# Designing a nanobody against a bacterial GIY-YIG domain-containing protein

The target was a bacterial GIY-YIG domain-containing protein, with this sequence: MYFTYILYSLINNQYYIGCTNNLNDRIKRHNSGKVRSTKSYKPWKLVYKEAYNTLSEARKRESQIKSWHKRATIEKLINGLIV

The starting nanobody, numbered sequentially rather than by an antibody scheme, was: DVQLVESGGGLVQAGGSLRLSCAASGFTFSKSLMYWGRQAPGKGREWVSGIGHFRNITAYASSVKGRFTISRDNAKNTLYLQMNNLKPEDTALYYCVKNEASEDDDYNIPNNKKYWGQGTQVTVSS

Predicted structure:
């Protein structure tokens, strides 16, 4: 089981989009400072996830969500207003 | 203009409680990330607790988790910090912070532009 996920920084108002096969471990790594791109803006909270059977599907969705760029569009996804 | 006005600080004995308030104006409070920071004498600023604009998502610094509770009242444009079981190391100037962001901003750009209030002093005696 693979996940496409979105984290939210409660100090910097930033979203992080990634994918993983172990969501709990990955979130713990983000919040313990073991991920370079996110360590300066912890704490991070999970605000969105989707499950996929394959890594390829999860990575494709990750790239799609990243391509939207705008905060408003990401927030619509999180709130269930778009797919 | 963004305004953030903190109140509710004071002198309290260790083990005591205080409730801080931050009155906000000049922006859409209900759509804003808000947080409390503090600065002890001779130390840098420390992030204490934050609250997002959706799902009442909150987080706390490890030093205050279980003792402090952040909340917001969007109808009153007010941010709160309930502080229980206060310790001498909690002595600091406490300030509320609004993080600068807009709906058109890129989701992944760090936003270092912040608005601070003047702060309210909390002093915890042993």
């Amino acid at each position: 089981m693979y996940f496409t996920y979105i984290l939210y920084s409660l100090i910097n108002n930033q979203y992080y989009i990634g994918c993983t096969n172990n969501l709990n471990d990955r979130i713990k790594r983000h919040n313990s400072g073991k991920v370079r791109s996110t360590k300066s803006y912890k704490p991070w909270k999970l605000v969105y996830k989707e499950a996929y059977n394959t890594l390829s599907e999860a990575r494709k969705r990750e790239s799609q969500i990243k391509s939207w760029h705008k905060r408003a569009t990401i927030e619509k996804l999180i709130n269930g207003l778009i797919v | 203009d963004v305004q953030l006005v903190e109140s509710g600080g004071g002198l309290v004995q260790a083990g005591g409680s205080l409730r801080l308030s931050c009155a906000a104006s000049g922006f859409t409070f209900s759509k804003s990330l808000m947080y409390w920071g503090r600065q002890a004498p001779g130390k840098g600023r420390e992030w204490v607790s934050g609250i997002g604009h959706f799902r009442n998502i909150t987080a706390y610094a490890s030093s205050v988790k279980g003792r402090f509770t952040i909340s917001r009242d969007n109808a009153k444009n007010t941010l709160y910090l309930q502080m229980n079981n206060l310790k001498p190391e909690d002595t600091a100037l406490y300030y509320c912070v609004k993080n600068e962001a807009s709906e058109d901003d890129d989701y992944n750009i760090p936003n270092n532009k912040k608005y601070w209030g003047q702060g309210t002093q909390v002093t915890v005696s042993s």

Every structure and outcome here came from computation, and none was measured at the bench.

Step 1. We began with p.Ile51Arg/p.Ala59Gly/p.Ser102Leu, and predicted binding was essentially unchanged. Binder positions 51 and 102 only grazed the target, before and after. In CDR2, Ala59 had rested on target Leu10 and Pro43, and glycine gave up that packing at little apparent cost. The starting design remained the parent sequence.

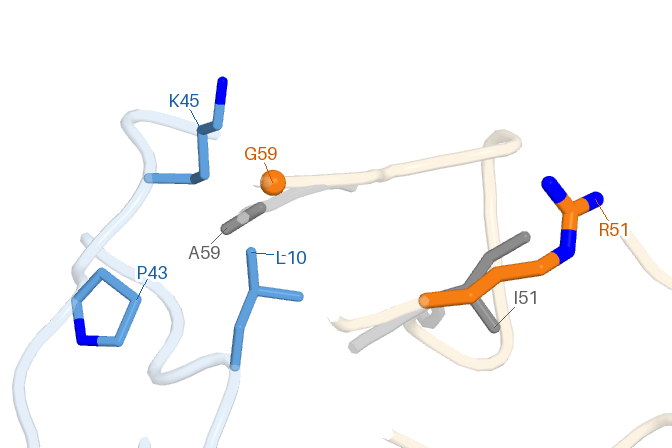
Binder swaps p.Ala59Gly and p.Ile51Arg with target Leu10, Pro43 and Lys45; in close-ups, old side chains are gray, new ones orange and target residues blue. Each close-up shows one of several predicted models, with close polar atoms joined by dashes; the text goes by what most predictions agree on, which may be fewer bonds.

Step 2. With p.Arg55Pro, the modelled interface held level. The CDR2 arginine had hydrogen-bonded to the backbone of target Val47 and Ile78, whereas proline made no lasting contact. Those bonds therefore seemed dispensable. The swap was not kept.

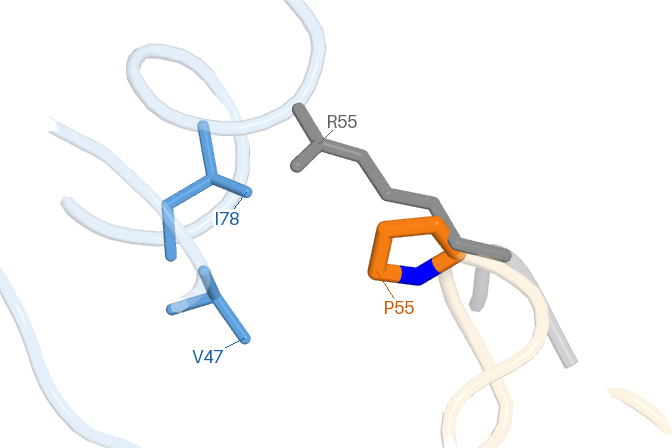
Binder swap p.Arg55Pro with target Val47 and Ile78.

Step 3. Next came p.Gly52Ala/p.Arg55Pro/p.Ile57Val, and predicted binding improved. This time Pro55 lay against target Tyr8, Tyr15 and Val47. Ala52 also reached Tyr8, while Val57 kept Leu10 and traded Lys45 and Val47 for Tyr8. Binder Phe54 shifted toward target Glu75 and Asn79. Compact nonpolar side chains plausibly suited this aromatic strand surface, although proline alone had not been enough. This became the parent sequence.

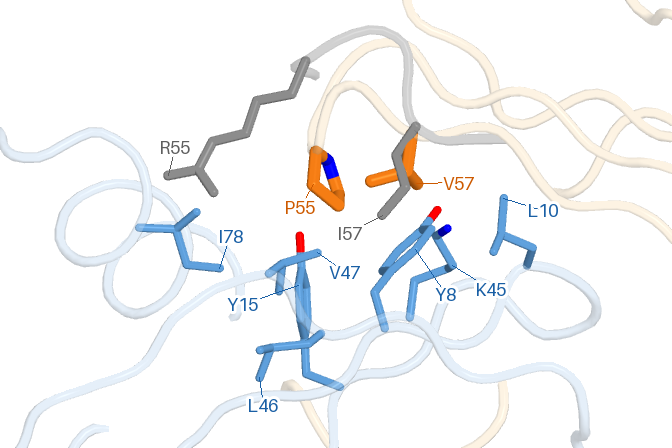
Binder swaps p.Ile57Val and p.Arg55Pro with target Tyr8, Leu10, Tyr15, Lys45, Val47 and Ile78.

Step 4. The CDR3 swap p.Asp105Gln left predicted binding about where it was. Glutamine lost the packing against target Arg71 but preserved the hydrogen bond between their backbones, suggesting that the main chain mattered more here than the charge. Asp105 stayed.

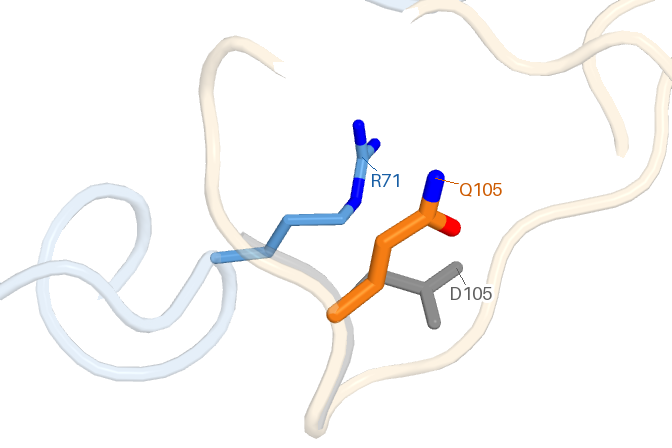
Binder swap p.Asp105Gln with target Arg71.

Step 5. Under p.Tyr35His/p.Gly50Met/p.Asp104Glu, the modelled interface deteriorated sharply. The variant could not be placed reliably, so there were no new contacts to read. Binder Tyr35 had leaned on target Ile11, while Gly50 had just brushed Leu10, and Asp104 Lys70. Lost aromatic packing or crowding by methionine were possible causes, and we could not separate them.

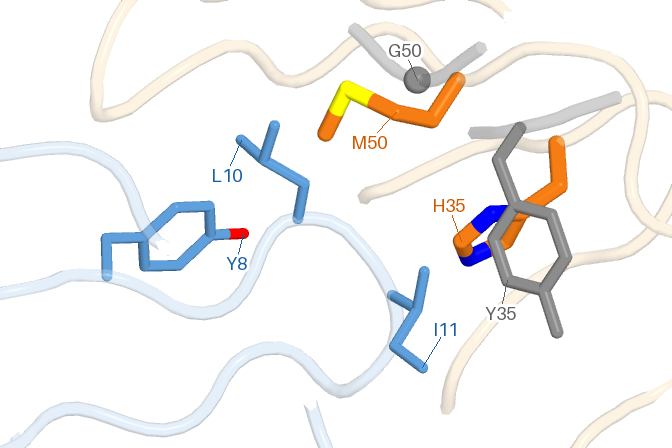
Binder swaps p.Tyr35His and p.Gly50Met with target Tyr8, Leu10 and Ile11.

Step 6. We then had p.Leu33Asn/p.Pro55Arg/p.Ile109Asp, which greatly reduced predicted binding. In CDR1, Leu33 had covered target Leu10 and Asn13; asparagine hydrogen-bonded to Tyr8 and Asn13 but left Leu10. Arg55 regained its old bonds in place of the proline's packing, and position 109 stayed peripheral. Framework Trp47 lost its bond to the target Leu10 backbone. The new polar contacts apparently did not compensate, though no single swap could be blamed.

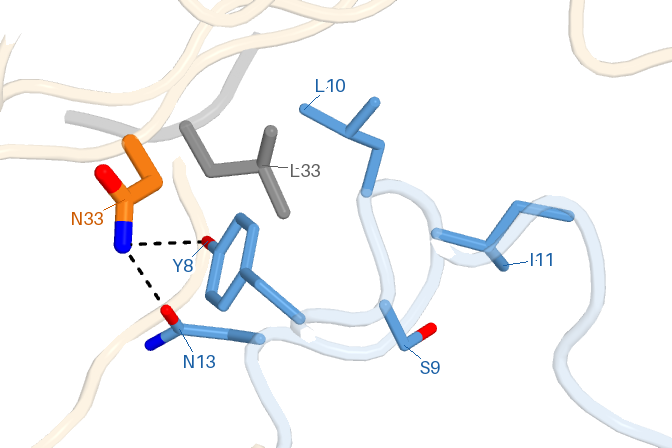
Binder swap p.Leu33Asn with target Tyr8, Leu10, Ile11 and Asn13.

Step 7. On its own, p.Tyr35Arg reduced predicted binding by a wide margin. Arginine bonded to the backbone of target Ile11 instead of packing against that residue, and binder Trp47 lost both its bond and its packing with target Leu10. This hydrophobic loop probably needed the tyrosine ring beside it, a reading that also fitted the histidine in step 5.

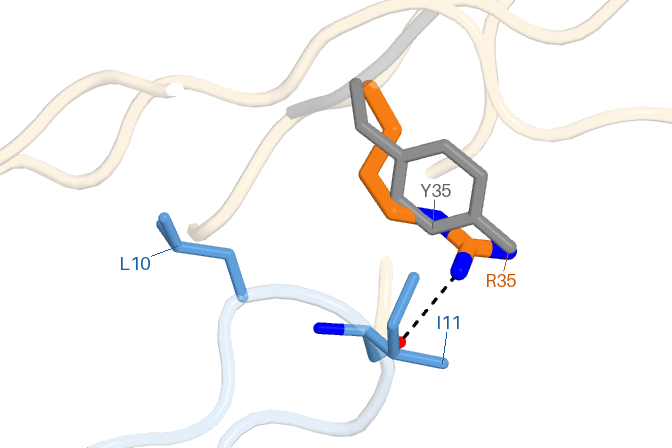
Binder swap p.Tyr35Arg with target Leu10 and Ile11.

Step 8. The swap p.Ile109Thr made no appreciable difference to predicted binding. Both versions of this CDR3 residue merely skimmed target Gln14, so there was probably little to gain or lose. We still had the parent sequence from step 3.

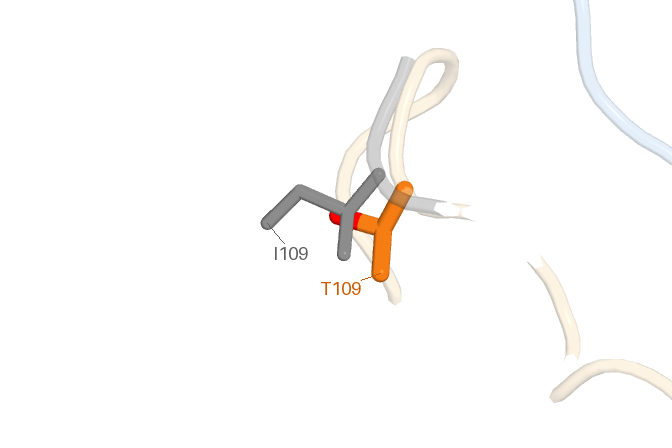
Binder swap p.Ile109Thr, with no target residue near enough to be drawn.

Step 9. After p.Pro55Ile/p.Asn99Trp/p.Tyr107Asp, predicted binding fell steeply, and no dependable binding mode emerged. Binder Tyr107 had nestled among target Tyr15, Ile17, Lys66, His69, Arg71 and Ile74, a site that a short, charged aspartate would hardly fill. That was a plausible cause, but the variant also replaced Pro55 and put a bulky ring where Asn99 had bonded to the target Ile11 backbone.

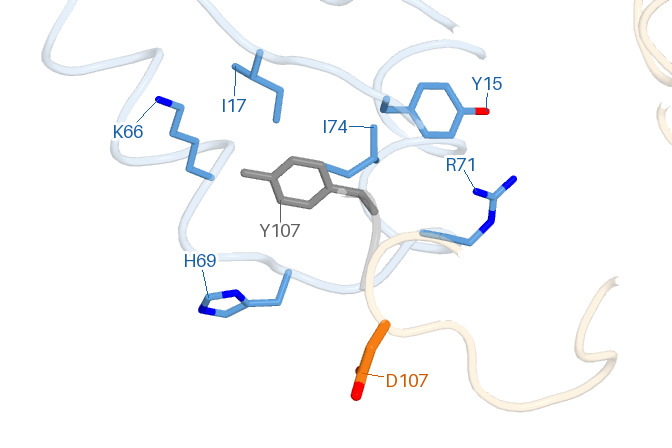
Binder swap p.Tyr107Asp, laid onto the earlier design's pose, with target Tyr15, Ile17, Lys66, His69, Arg71 and Ile74.

Step 10. With p.Met34Trp/p.Ala101Val/p.Asn108Ser, the modelled interface improved. Ala101 had touched target Arg71, and the larger valine reached Asn13 as well. Ser108 kept the backbone bond to target Gln14, and position 34 had no stable contact either way. Binder Asn99 and Asn112 gained bonds to target Asn13 and Asn12, respectively, while binder Asp106 let go of His69. A closer fit along this loop may have helped, but the credit belonged to the set, and all three were carried forward.

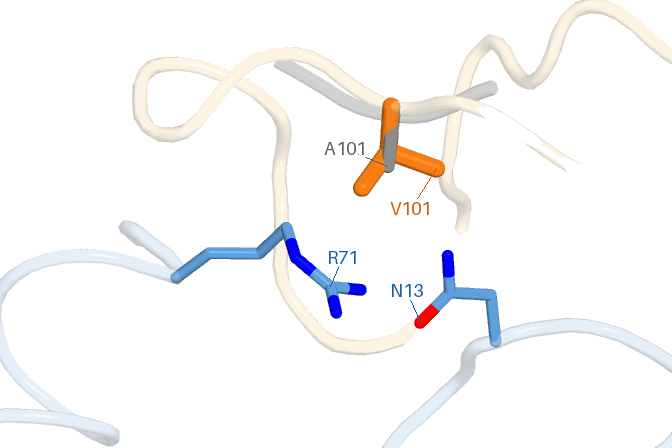
Binder swap p.Ala101Val with target Asn13 and Arg71.

Step 11. The combination p.Leu33Gly/p.Val101Leu/p.Glu103Asp left predicted binding much reduced. Glycine made a backbone bond to target Asn13 but could not cover Leu10 and Ile11. Leu101 kept the valine's partners, while Asp103 sat near the like charge of target Glu75. Binder Trp47 and Asn99 also lost hydrogen bonds. As in step 6, removing Leu33 was a suspect, though repulsion may have contributed.

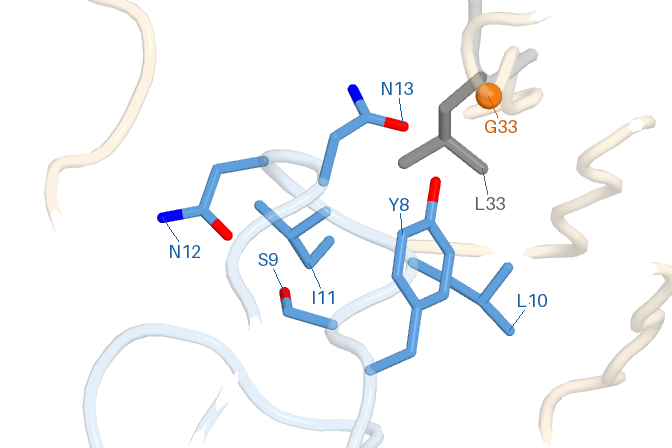
Binder swap p.Leu33Gly with target Tyr8, Leu10, Ile11 and Asn13.

Step 12. For p.Gly50Glu/p.Val101Glu/p.Asn112His, the modelled interface deteriorated severely, leaving no trustworthy placement. One new acid replaced the glycine beside hydrophobic target Leu10, another replaced the valine lying on target Asn13 and Arg71, and histidine removed an asparagine bonded to target Asn12. Burying charge might have been costly, but the cause stayed unresolved.

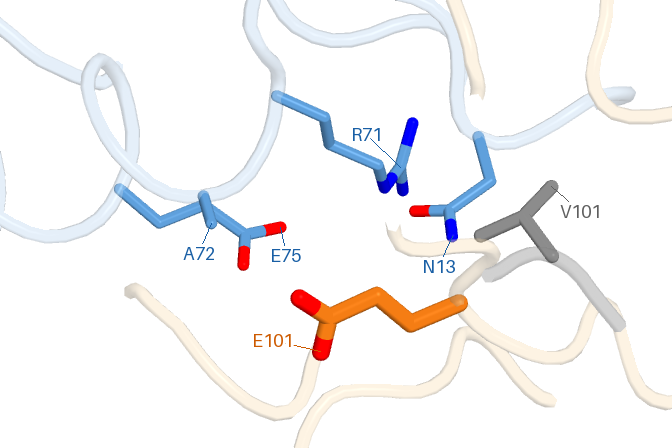
Binder swap p.Val101Glu with target Asn13, Arg71, Ala72 and Glu75.

Step 13. Predicted binding was reduced by p.Phe54Leu/p.Tyr107Gln/p.Ser108Lys. Gln107 held the backbone bonds to target Tyr15 and His69 but no longer reached Ile17 or Lys66. Phe54 had lain against the target helix at Glu75, Ile78 and Asn79; leucine instead took over the strand patch from binder Pro55. Lys108 kept its backbone bond. Losing either aromatic ring could have explained the decline.

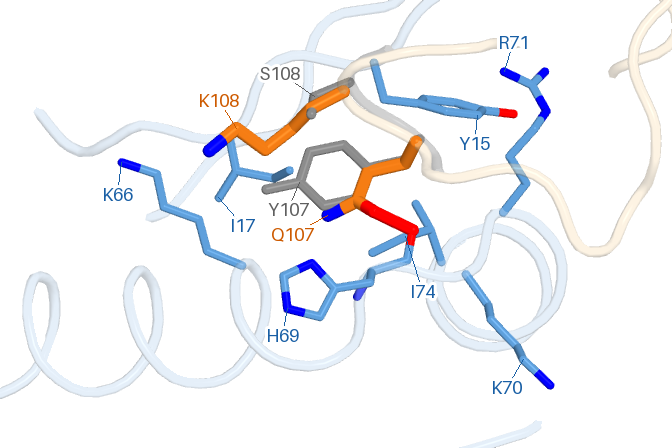
Binder swaps p.Tyr107Gln and p.Ser108Lys with target Tyr15, Ile17, Lys66, His69, Arg71 and Ile74.

Step 14. The single CDR3 swap p.Asn99Asp improved predicted binding. Aspartate gave up the bond to the target Ile11 backbone, kept the backbone bond to Asn13, and added a side-chain bond there. Meanwhile, binder Lys114 took up the Ile11 backbone. A carboxylate accepts hydrogen bonds well and lacks asparagine's donor group, which may have favored this rearrangement. It gave us a new parent sequence.

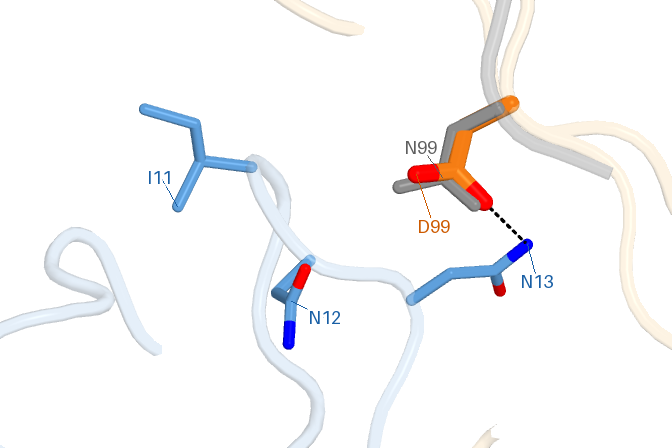
Binder swap p.Asn99Asp with target Ile11, Asn12 and Asn13.

Step 15. With p.Lys114Phe, predicted binding dropped heavily. Phenylalanine settled against target Asn12 but could not donate the lysine's hydrogen bond to the Ile11 backbone. Binder Asp99 also lost its backbone bond to target Asn13, and Val101 its packing there. The lysine seemed to support a polar network that extra hydrophobic contact could not replace.

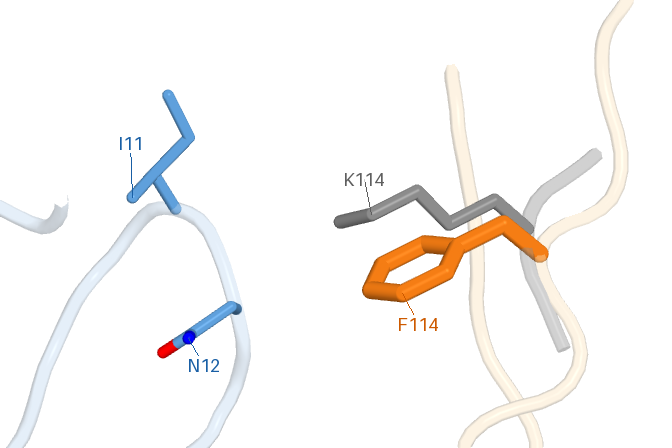
Binder swap p.Lys114Phe with target Ile11 and Asn12.

Step 16. The swap p.Gly50Ser left the modelled interface no better or worse overall. Serine packed against target Leu10 and bonded to its backbone, but binder Trp47 lost its own bond there and Val57 lost packing. It looked like an even trade, and Gly50 stayed.

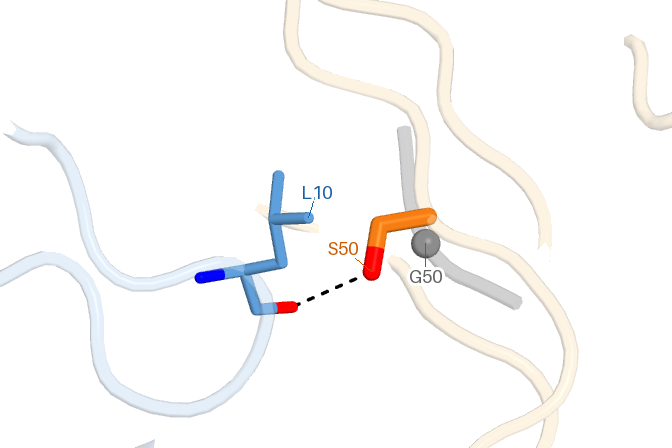
Binder swap p.Gly50Ser with target Leu10.

The best design was thus the parent sequence from step 14, combining the swaps of steps 3, 10 and 14. Its interface was confidently modelled, and its predicted binding was greatly improved over the start.

Its sequence was: DVQLVESGGGLVQAGGSLRLSCAASGFTFSKSLWYWGRQAPGKGREWVSGIAHFPNVTAYASSVKGRFTISRDNAKNTLYLQMNNLKPEDTALYYCVKDEVSEDDDYSIPNNKKYWGQGTQVTVSS

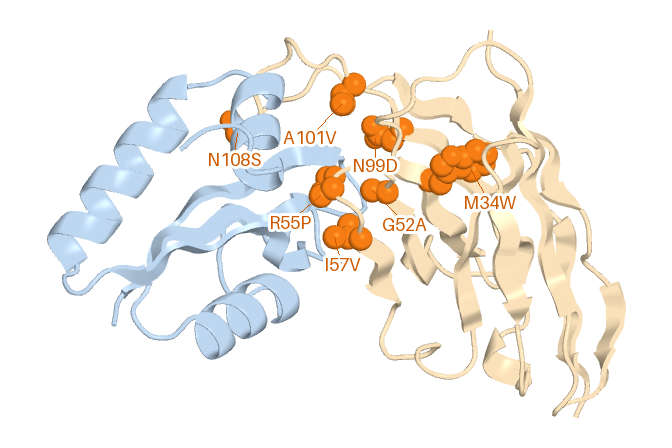
The whole final complex, with the target pale blue, the binder pale orange and side chains that differ from the start as orange spheres.

So what did this target want? The predictions favored hydrophobic cover for its Leu10 and Ile11, supplied by binder Leu33, Tyr35 and Trp47. On the strands around target Tyr8, they favored the compact set of Ala52, Pro55 and Val57, with Phe54 against the neighboring helix. In CDR3, they favored Asp99 accepting a bond from target Asn13 and Lys114 donating one to the Ile11 backbone, both supported by single swaps. Val101 and the aromatic Tyr107, set between target Tyr15 and Ile74, were supported only by combined swaps. Binder positions 103, 105 and 108 bonded through their backbones.

The predictions argued against trading the packing at binder positions 33, 35 or 107 for polar contacts, and against removing the donor at 114. More tentatively, they discouraged anything much larger than serine at 50, and an acid close to target Glu75. An added hydrogen bond did not by itself improve predicted binding when the surrounding fit was lost.